Client: The target is the phosphohistidine phosphatase SixA from Cyanophyceae: MPSLYLIRHGIAADRESYDSDRDRPLTPEGRKKTQQVASRLHDLGLRFDLLQTSPLARAQQTAAIFADTFPNCPVQEAAELAPDGNFERWRERAIQWLFQQPQPSKASLGIIGHEPDLTTWAELLIWGEAKGVLVLKKAGIIGISLPIPQPEITWQGNGILFLSIPPKLLI

The starting minibinder is: MTIEEKIEELRKKFKELGYKNTEVYEVYGAIMIEYKGEPILAVKNSSDLDVEEIIKLYMKIKKLLEAIQ

In silico complex, binder last:
């Protein structure tokens, strides 16, 4: 089954310090913690065939840290990963990407974004609707196994949660 | 099996394995399994996974998490 990893951006600067939310960077502490998380995930044997990131600065900086840690990890900006992004449009594009992979059944996709969108998307994938049950901390990760799409098999409600780790369990 | 029967069998098996930090419950028609208070496996009851397959997945994830610490 292909794997999807949902990653919340690291600790960012306070909103009051920046005129535009999209430009808020990771704090020095946020960068360090994110580096430690990425290193531990690499030690666990996680890999990514692609990392997609929200266009917001804190997400891009998180993606850059992951790309520096994981070998052969291309990074792509995805507008759908911005706050309030369109899940169905992201899902359609992710499925297109999946079928372009040499072995779709072994493909690994990481996405870097924001709350509450990522836990909403995770719950849509796992049980078909958002219930507000899952918690995703900054620099935390959720892993979901997904079926290869078929005419009668969609992703929504068919995901298997196999990983949910806050930073404190990694570092 | 019903979701309730699967959950009861999972609880029995985890008790027999001595898994003290493992909780099993239903969330919206899915089986949720927590390790040390963190949800690490969720399986929809209509899944083709039987109880033994669910246990194998959970044991693999648990072993992975324990290897970090």
């Amino acid at each position: 089954m292909p794997s999807l990893y949902l990653i919340r951006h690291g600790i960012a600067a306070d909103r009051e310090s920046y005129d535009s939310d999209r430009d808020r960077p990771l704090t020095p502490e946020g960068r360090k913690k994110t580096q430690q998380v990425a290193s531990r995930l690499h030690d666990l044997g996680l890999r990514f065939d692609l990392l997609q990131t929200s266009p917001l600065a804190r997400a891009q900086q998180t993606a850059a840290i992951f790309a520096d840690t994981f070998p052969n990890c291309p990074v792509q900006e995805a507008a759908e990963l911005a706050p309030d992004g369109n899940f169905e449009r992201w899902r359609e594009r992710a499925i297109q990407w999946l079928f372009q992979q040499p072995q779709p059944s072994k493909a690994s996709l990481g996405i870097i974004g924001h709350e509450p969108d990522l836990t909403t998307w995770a719950e849509l994938l796992i049980w078909g609707e958002a219930k507000g049950v899952l918690v995703l901390k900054k620099a935390g990760i959720i892993g979901i196994s997904l079926p290869i799409p078929q005419p009668e098999i969609t992703w929504q409600g068919n995901g298997i949660l196999f990983l949910s780790i806050p930073p404190k369990l990694l570092i | 099996m019903t979701i309730e029967e699967k959950i009861e069998e999972l609880r029995k098996k985890f008790k027999e394995l001595g898994y003290k930090n493992t909780e099993v419950y239903e969330v919206y028609g899915a089986i949720m399994i927590e390790y040390k208070g963190e949800p690490i496996l969720a399986v929809k009851n209509s899944s083709d996974l039987d109880v033994e397959e669910i246990i194998k997945l959970y044991m693999k994830i648990k072993k992975l998490l324990e290897a970090i610490q």

Where do they meet?

Consultant: The binder's third strand pairs with a target strand, through backbone hydrogen bonds to target L161 and L163. Its first two strands cover target W127, and its second helix lies against target L44, F162 and I165. All structures and outcomes here are computed predictions, untested by experiment.

Client: The first candidate is E38Q/S47L/L65Y. Binder E38 touches target P166, loop residue S47 has no stable partner, and helix residue L65 meets target I165.

Consultant: It comes out far ahead in the prediction and becomes the parent sequence. Q38 adds target L169, L47 reaches target N158 and I160, and Y65 adds target L163 and a hydrogen bond to the target's S164 backbone. Wider nonpolar coverage probably helps, though no substitution can be singled out.

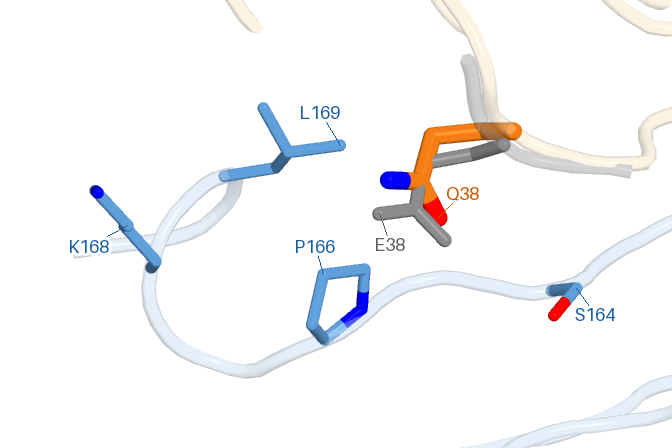
E38Q beside target P166 and L169, with the old side chain gray, the new one orange and target residues blue. Only one of the repeated predictions is pictured each time, with dashes for its possible hydrogen bonds; the text follows the consensus of the predictions, so the two can differ.

Client: What about V27W/Y65Q? V27, on the first strand, rests against target W127 and V133, and Y65 has the contacts just described.

Consultant: The modelled interaction gets much weaker, and the binder cannot be placed reliably. Tryptophan may crowd its site, while glutamine gives up an aromatic surface.

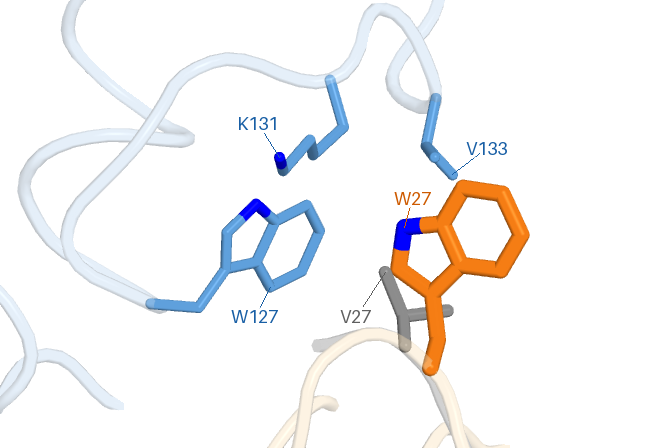
V27W with target W127, K131 and V133.

Client: And V27F/P39Y? That changes the same valine, plus a third-strand proline grazing target L161 and S164.

Consultant: This is expected to hurt. F27 adds target K131 and Y39 reaches target L134, but binder V43 loses target I160. The rings may shift how the sheet sits.

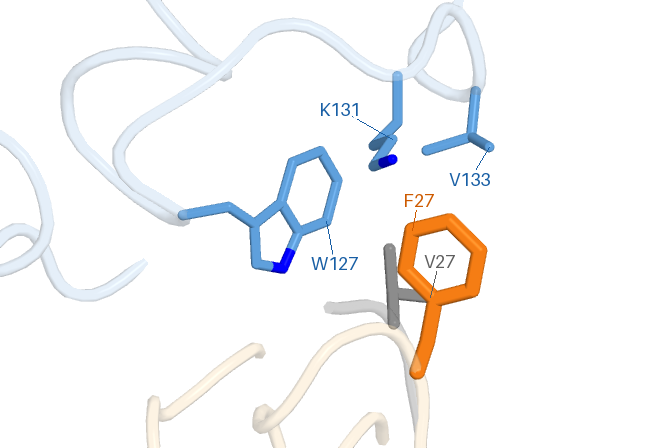
V27F near target W127, K131 and V133.

Client: What does P39I do alone, at that lightly touching position?

Consultant: Predicted binding is essentially unchanged, so the parent sequence stays. Isoleucine only skims target L134, L161 and S164, and binder A42 loses its packing against target L161.

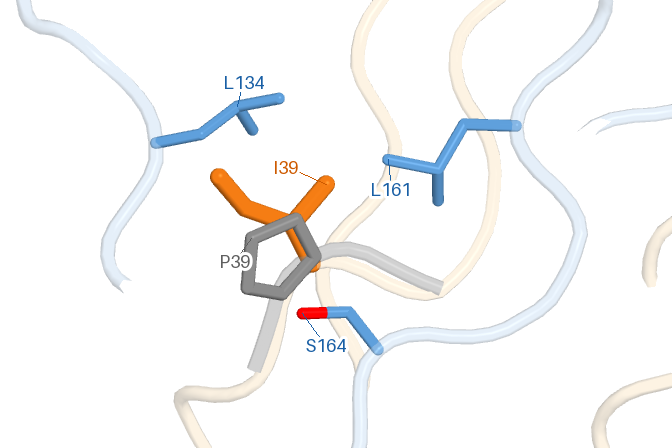
P39I with target L134, L161 and S164.

Client: Along that strand is L41A/A42G. L41 brushes target I160 and L161, while A42 both touches and hydrogen-bonds to target L161.

Consultant: It falls far behind in the prediction. G42 keeps the backbone bond and A41 still grazes target L161. Flexible glycine and the loss of leucine's bulk may loosen the pairing strand.

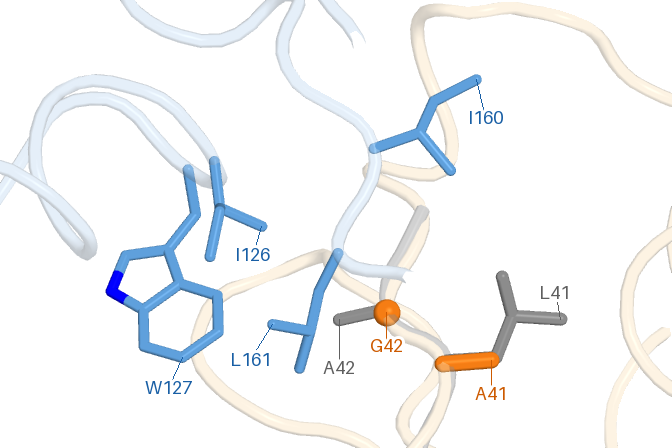
L41A/A42G with target I126, W127, I160 and L161.

Client: How about K44R/L57M? K44, on the third strand, meets target G157; L57, in the second helix, has no lasting target contact.

Consultant: The pair is predicted to boost binding and is carried forward. R44 hydrogen-bonds to the backbone of target G157 and reaches target I126 and W127, while M57 brushes target I160. Arginine's reach is a plausible cause, but it is not isolated.

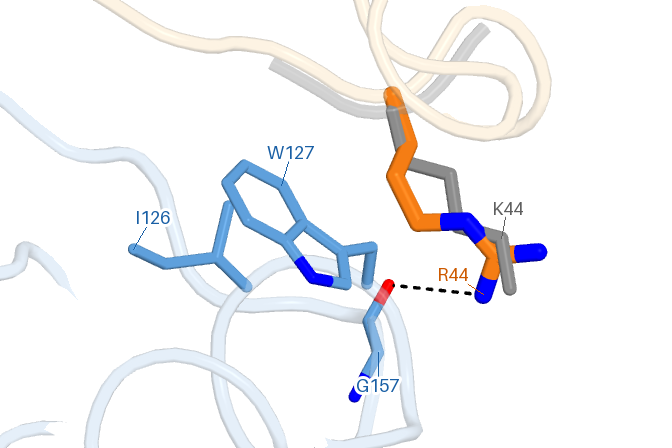
K44R beside target I126, W127 and G157.

Client: And A30V/P39I? A30, on the second strand, just grazes target W127, as P39 does target L161 and S164.

Consultant: The modelled interaction gets stronger, and both join the parent sequence. V30 nestles against target I126 and W127, and V27 gains a backbone hydrogen bond to target W127, although some packing elsewhere is lost. Since P39I alone is neutral in an earlier parent sequence, valine's added nonpolar bulk is the likelier cause.

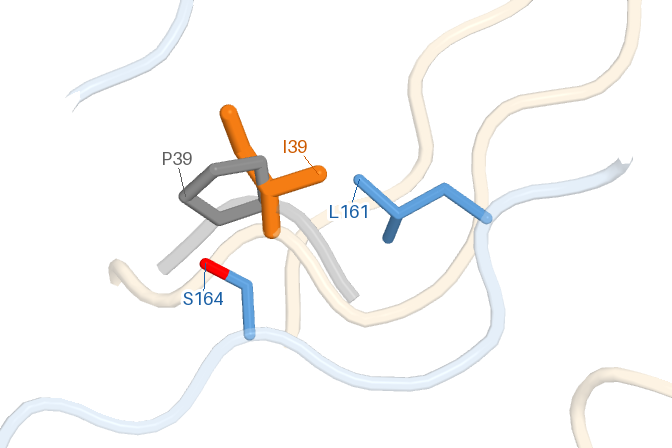
P39I near target L161 and S164.

Client: Consider L41W/Y65A/I68Y. L41 skims the target strand, Y65 bonds to target S164, and I68, in the second helix, lies against target L44, L169 and L170.

Consultant: Predicted binding diminishes sharply, with no dependable binding arrangement. Removing tyrosine's ring or forcing in larger ones could each be responsible.

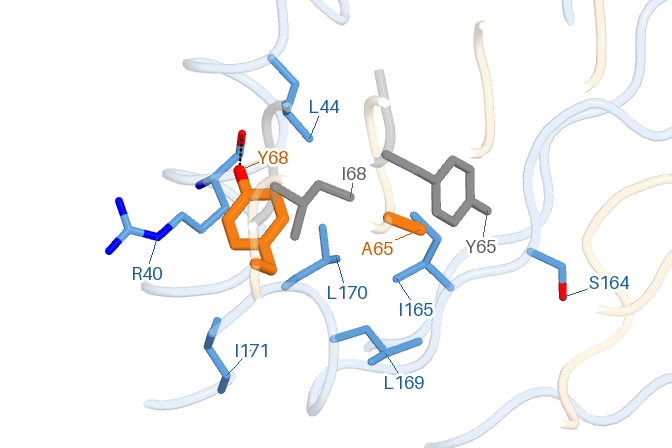
Y65A/I68Y with target L44, S164, I165, L169 and L170.

Client: What of V27L/K63A? V27 still touches target W127 and V133; helix residue K63 has no regular target partner.

Consultant: It comes out behind in the prediction. L27 keeps the backbone bond but stops packing against target W127, and binder Y28 trades target V133 for W127. Leucine may fit less neatly, though K63A could contribute.

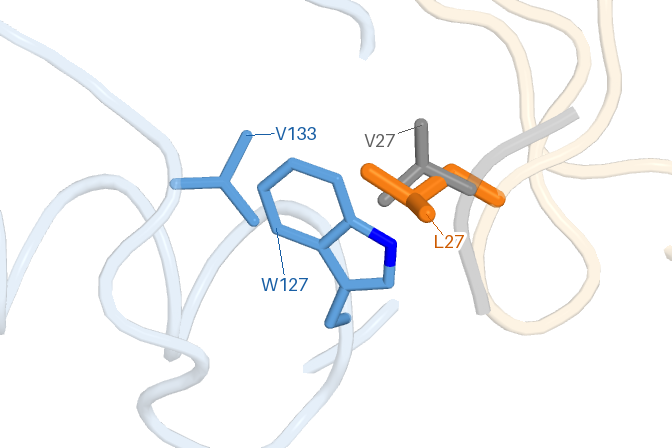
V27L beside target W127 and V133.

Client: And V43M/R44G/L47Y? V43 grazes target I160, R44 bonds to target G157, and L47 covers target N158 and I160.

Consultant: That is expected to hurt badly. M43 and Y47 both contact target I160, but G44 lacks the hydrogen bond, and V27 loses its hold on target W127 and V133. Glycine in the strand may again unsettle the sheet.

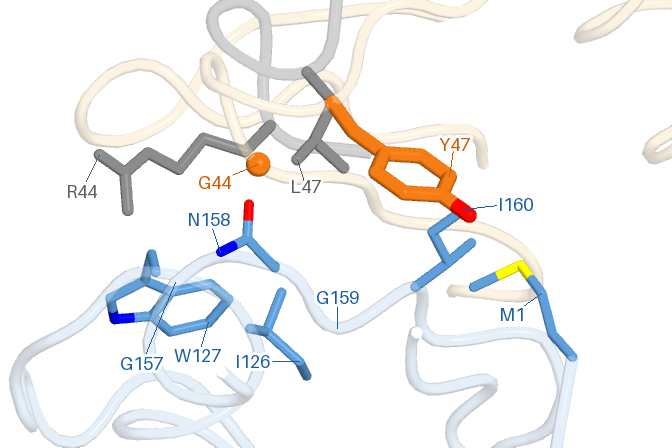
R44G/L47Y with target M1, G157, N158 and I160.

Client: How does Y28K/I40F fare? Loop residue Y28 leans on target K131 and V133, and I40 lightly touches target L161 through L163.

Consultant: The modelled interaction becomes far weaker, leaving no trustworthy placement. Lysine may be repelled by target K131, and phenylalanine may crowd the paired strands.

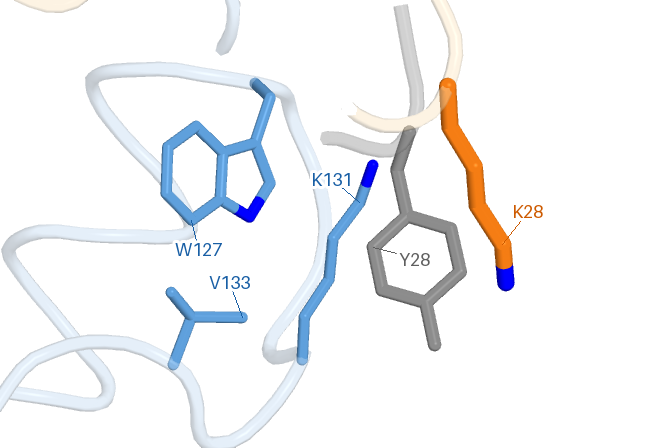
Y28K near target W127, K131 and V133.

Client: Take L17K/I68L. L17, in the first helix, has no consistent target contact; I68 meets target L44, L169 and L170.

Consultant: The prediction is about level, so neither is kept. K17 finds no partner, and L68 exchanges target L169 and L170 for I165, apparently an even trade.

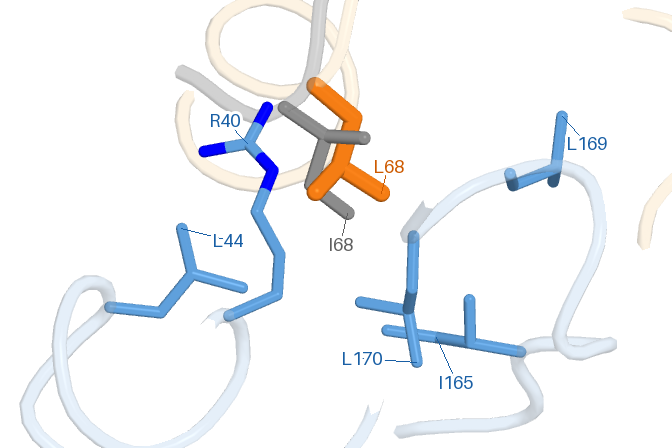
I68L with target L44, I165, L169 and L170.

Client: And E9L/I68L, where first-helix E9 likewise lacks a target partner?

Consultant: Again predicted binding hardly moves, and the parent sequence stands. L9 stays unengaged and L68 makes the same exchange, suggesting that leucine is tolerated there.

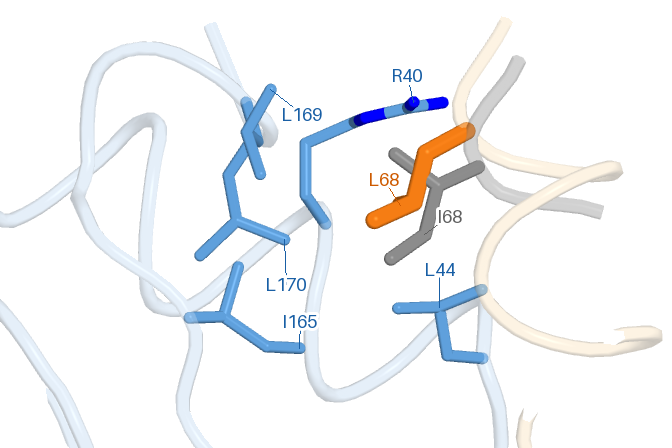
I68L beside target R40, L44 and I165.

Client: What about I40A alone? That third-strand isoleucine only skims target L161, F162 and L163.

Consultant: It is expected to help and enters the parent sequence. Alanine touches just as lightly, but I39 now rests on target L161, I68 adds target I165, and A67's backbone bonds to target R40. R44 loses its bond to target G157. A smaller side chain may let strand and helix settle more closely.

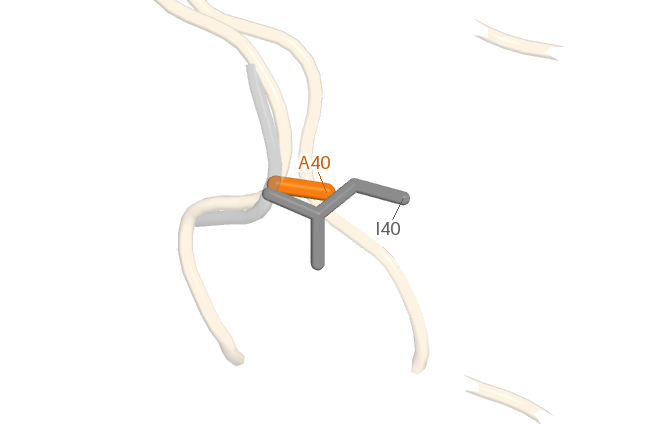
I40A, with no target residue near enough to be drawn.

Client: And Q38M/L47W/I61W? Q38 touches target P166 and L169, L47 meets target N158 and I160, and helix residue I61 sits on target F162.

Consultant: This lands far behind in the prediction. W47 gains contacts, including a hydrogen bond to the target's N158 backbone, but M38 loses target P166 and W61 scarcely reaches target F162. V27 and Y28 also lose target V133, so the added bulk may displace the binder.

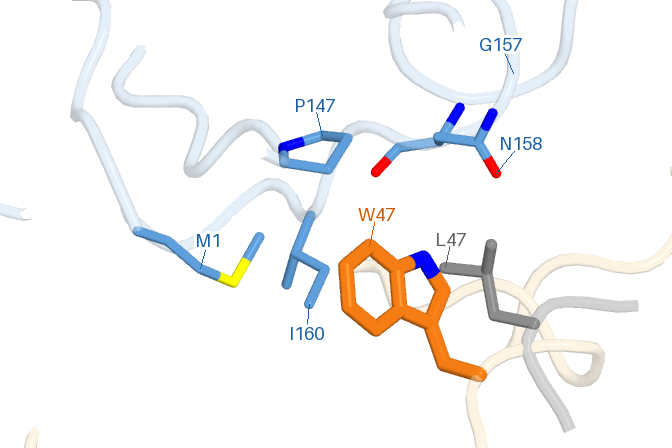
L47W with target M1, P147, N158 and I160.

Client: What happens with V30L/Y65F? V30 contacts target I126 and W127; Y65 touches target L163 and I165 and bonds to target S164.

Consultant: The pair is predicted to diminish binding greatly. F65, lacking the hydroxyl, loses that bond and also target L163. L30 keeps its partners, but binder M32 loses target W127. The missing hydroxyl is a likely factor, though leucine may share the blame.

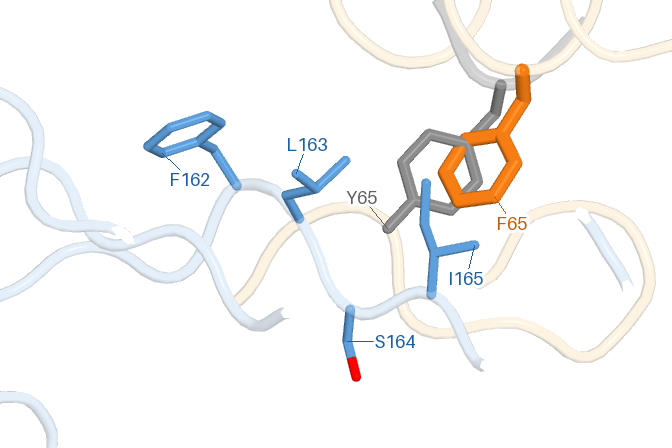
Y65F beside target L163, S164 and I165.

Client: Which candidate is best overall?

Consultant: The one carrying A30V/E38Q/P39I/I40A/K44R/S47L/L57M/L65Y, far ahead of the start in the prediction and with a confidently modelled interface: MTIEEKIEELRKKFKELGYKNTEVYEVYGVIMIEYKGQIALAVRNSLDLDVEEIIKMYMKIKKLYEAIQ

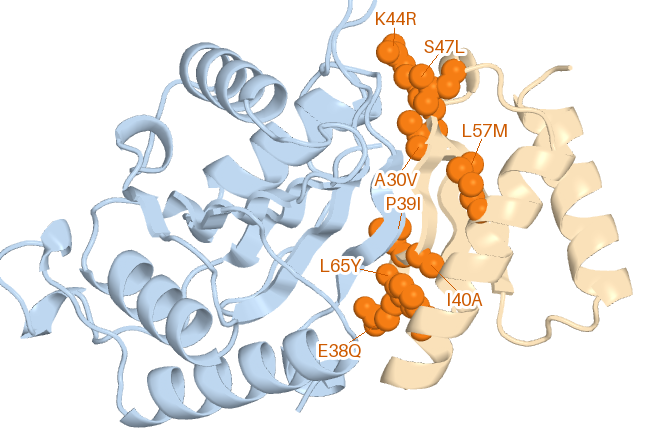
The final complex, with the target pale blue, the binder pale orange and side chains that differ from the start as orange spheres.

Client: So what does this target want from a binder?

Consultant: The predictions favor a strand paired with target L161 through binder A42, flanked by snug nonpolar packing. On one side, compact valines at 27 and 30, with Y28 and M32, cover the patch around target W127 and V133. On the other, aliphatic I61, L64 and isoleucine or leucine at 68 cover target F162, L44 and I165, while Y65 offers both a ring and a hydrogen bond donor. They also favor a small alanine at 40, with Q38, R44 and L47 supported only as parts of combinations.

They disfavor candidates that enlarge 27, replace Y65, put glycine in the pairing strand or introduce tryptophan at the interface, although each of those comes with other substitutions. Extra contacts at one position are not expected to help when established ones are lost across the site.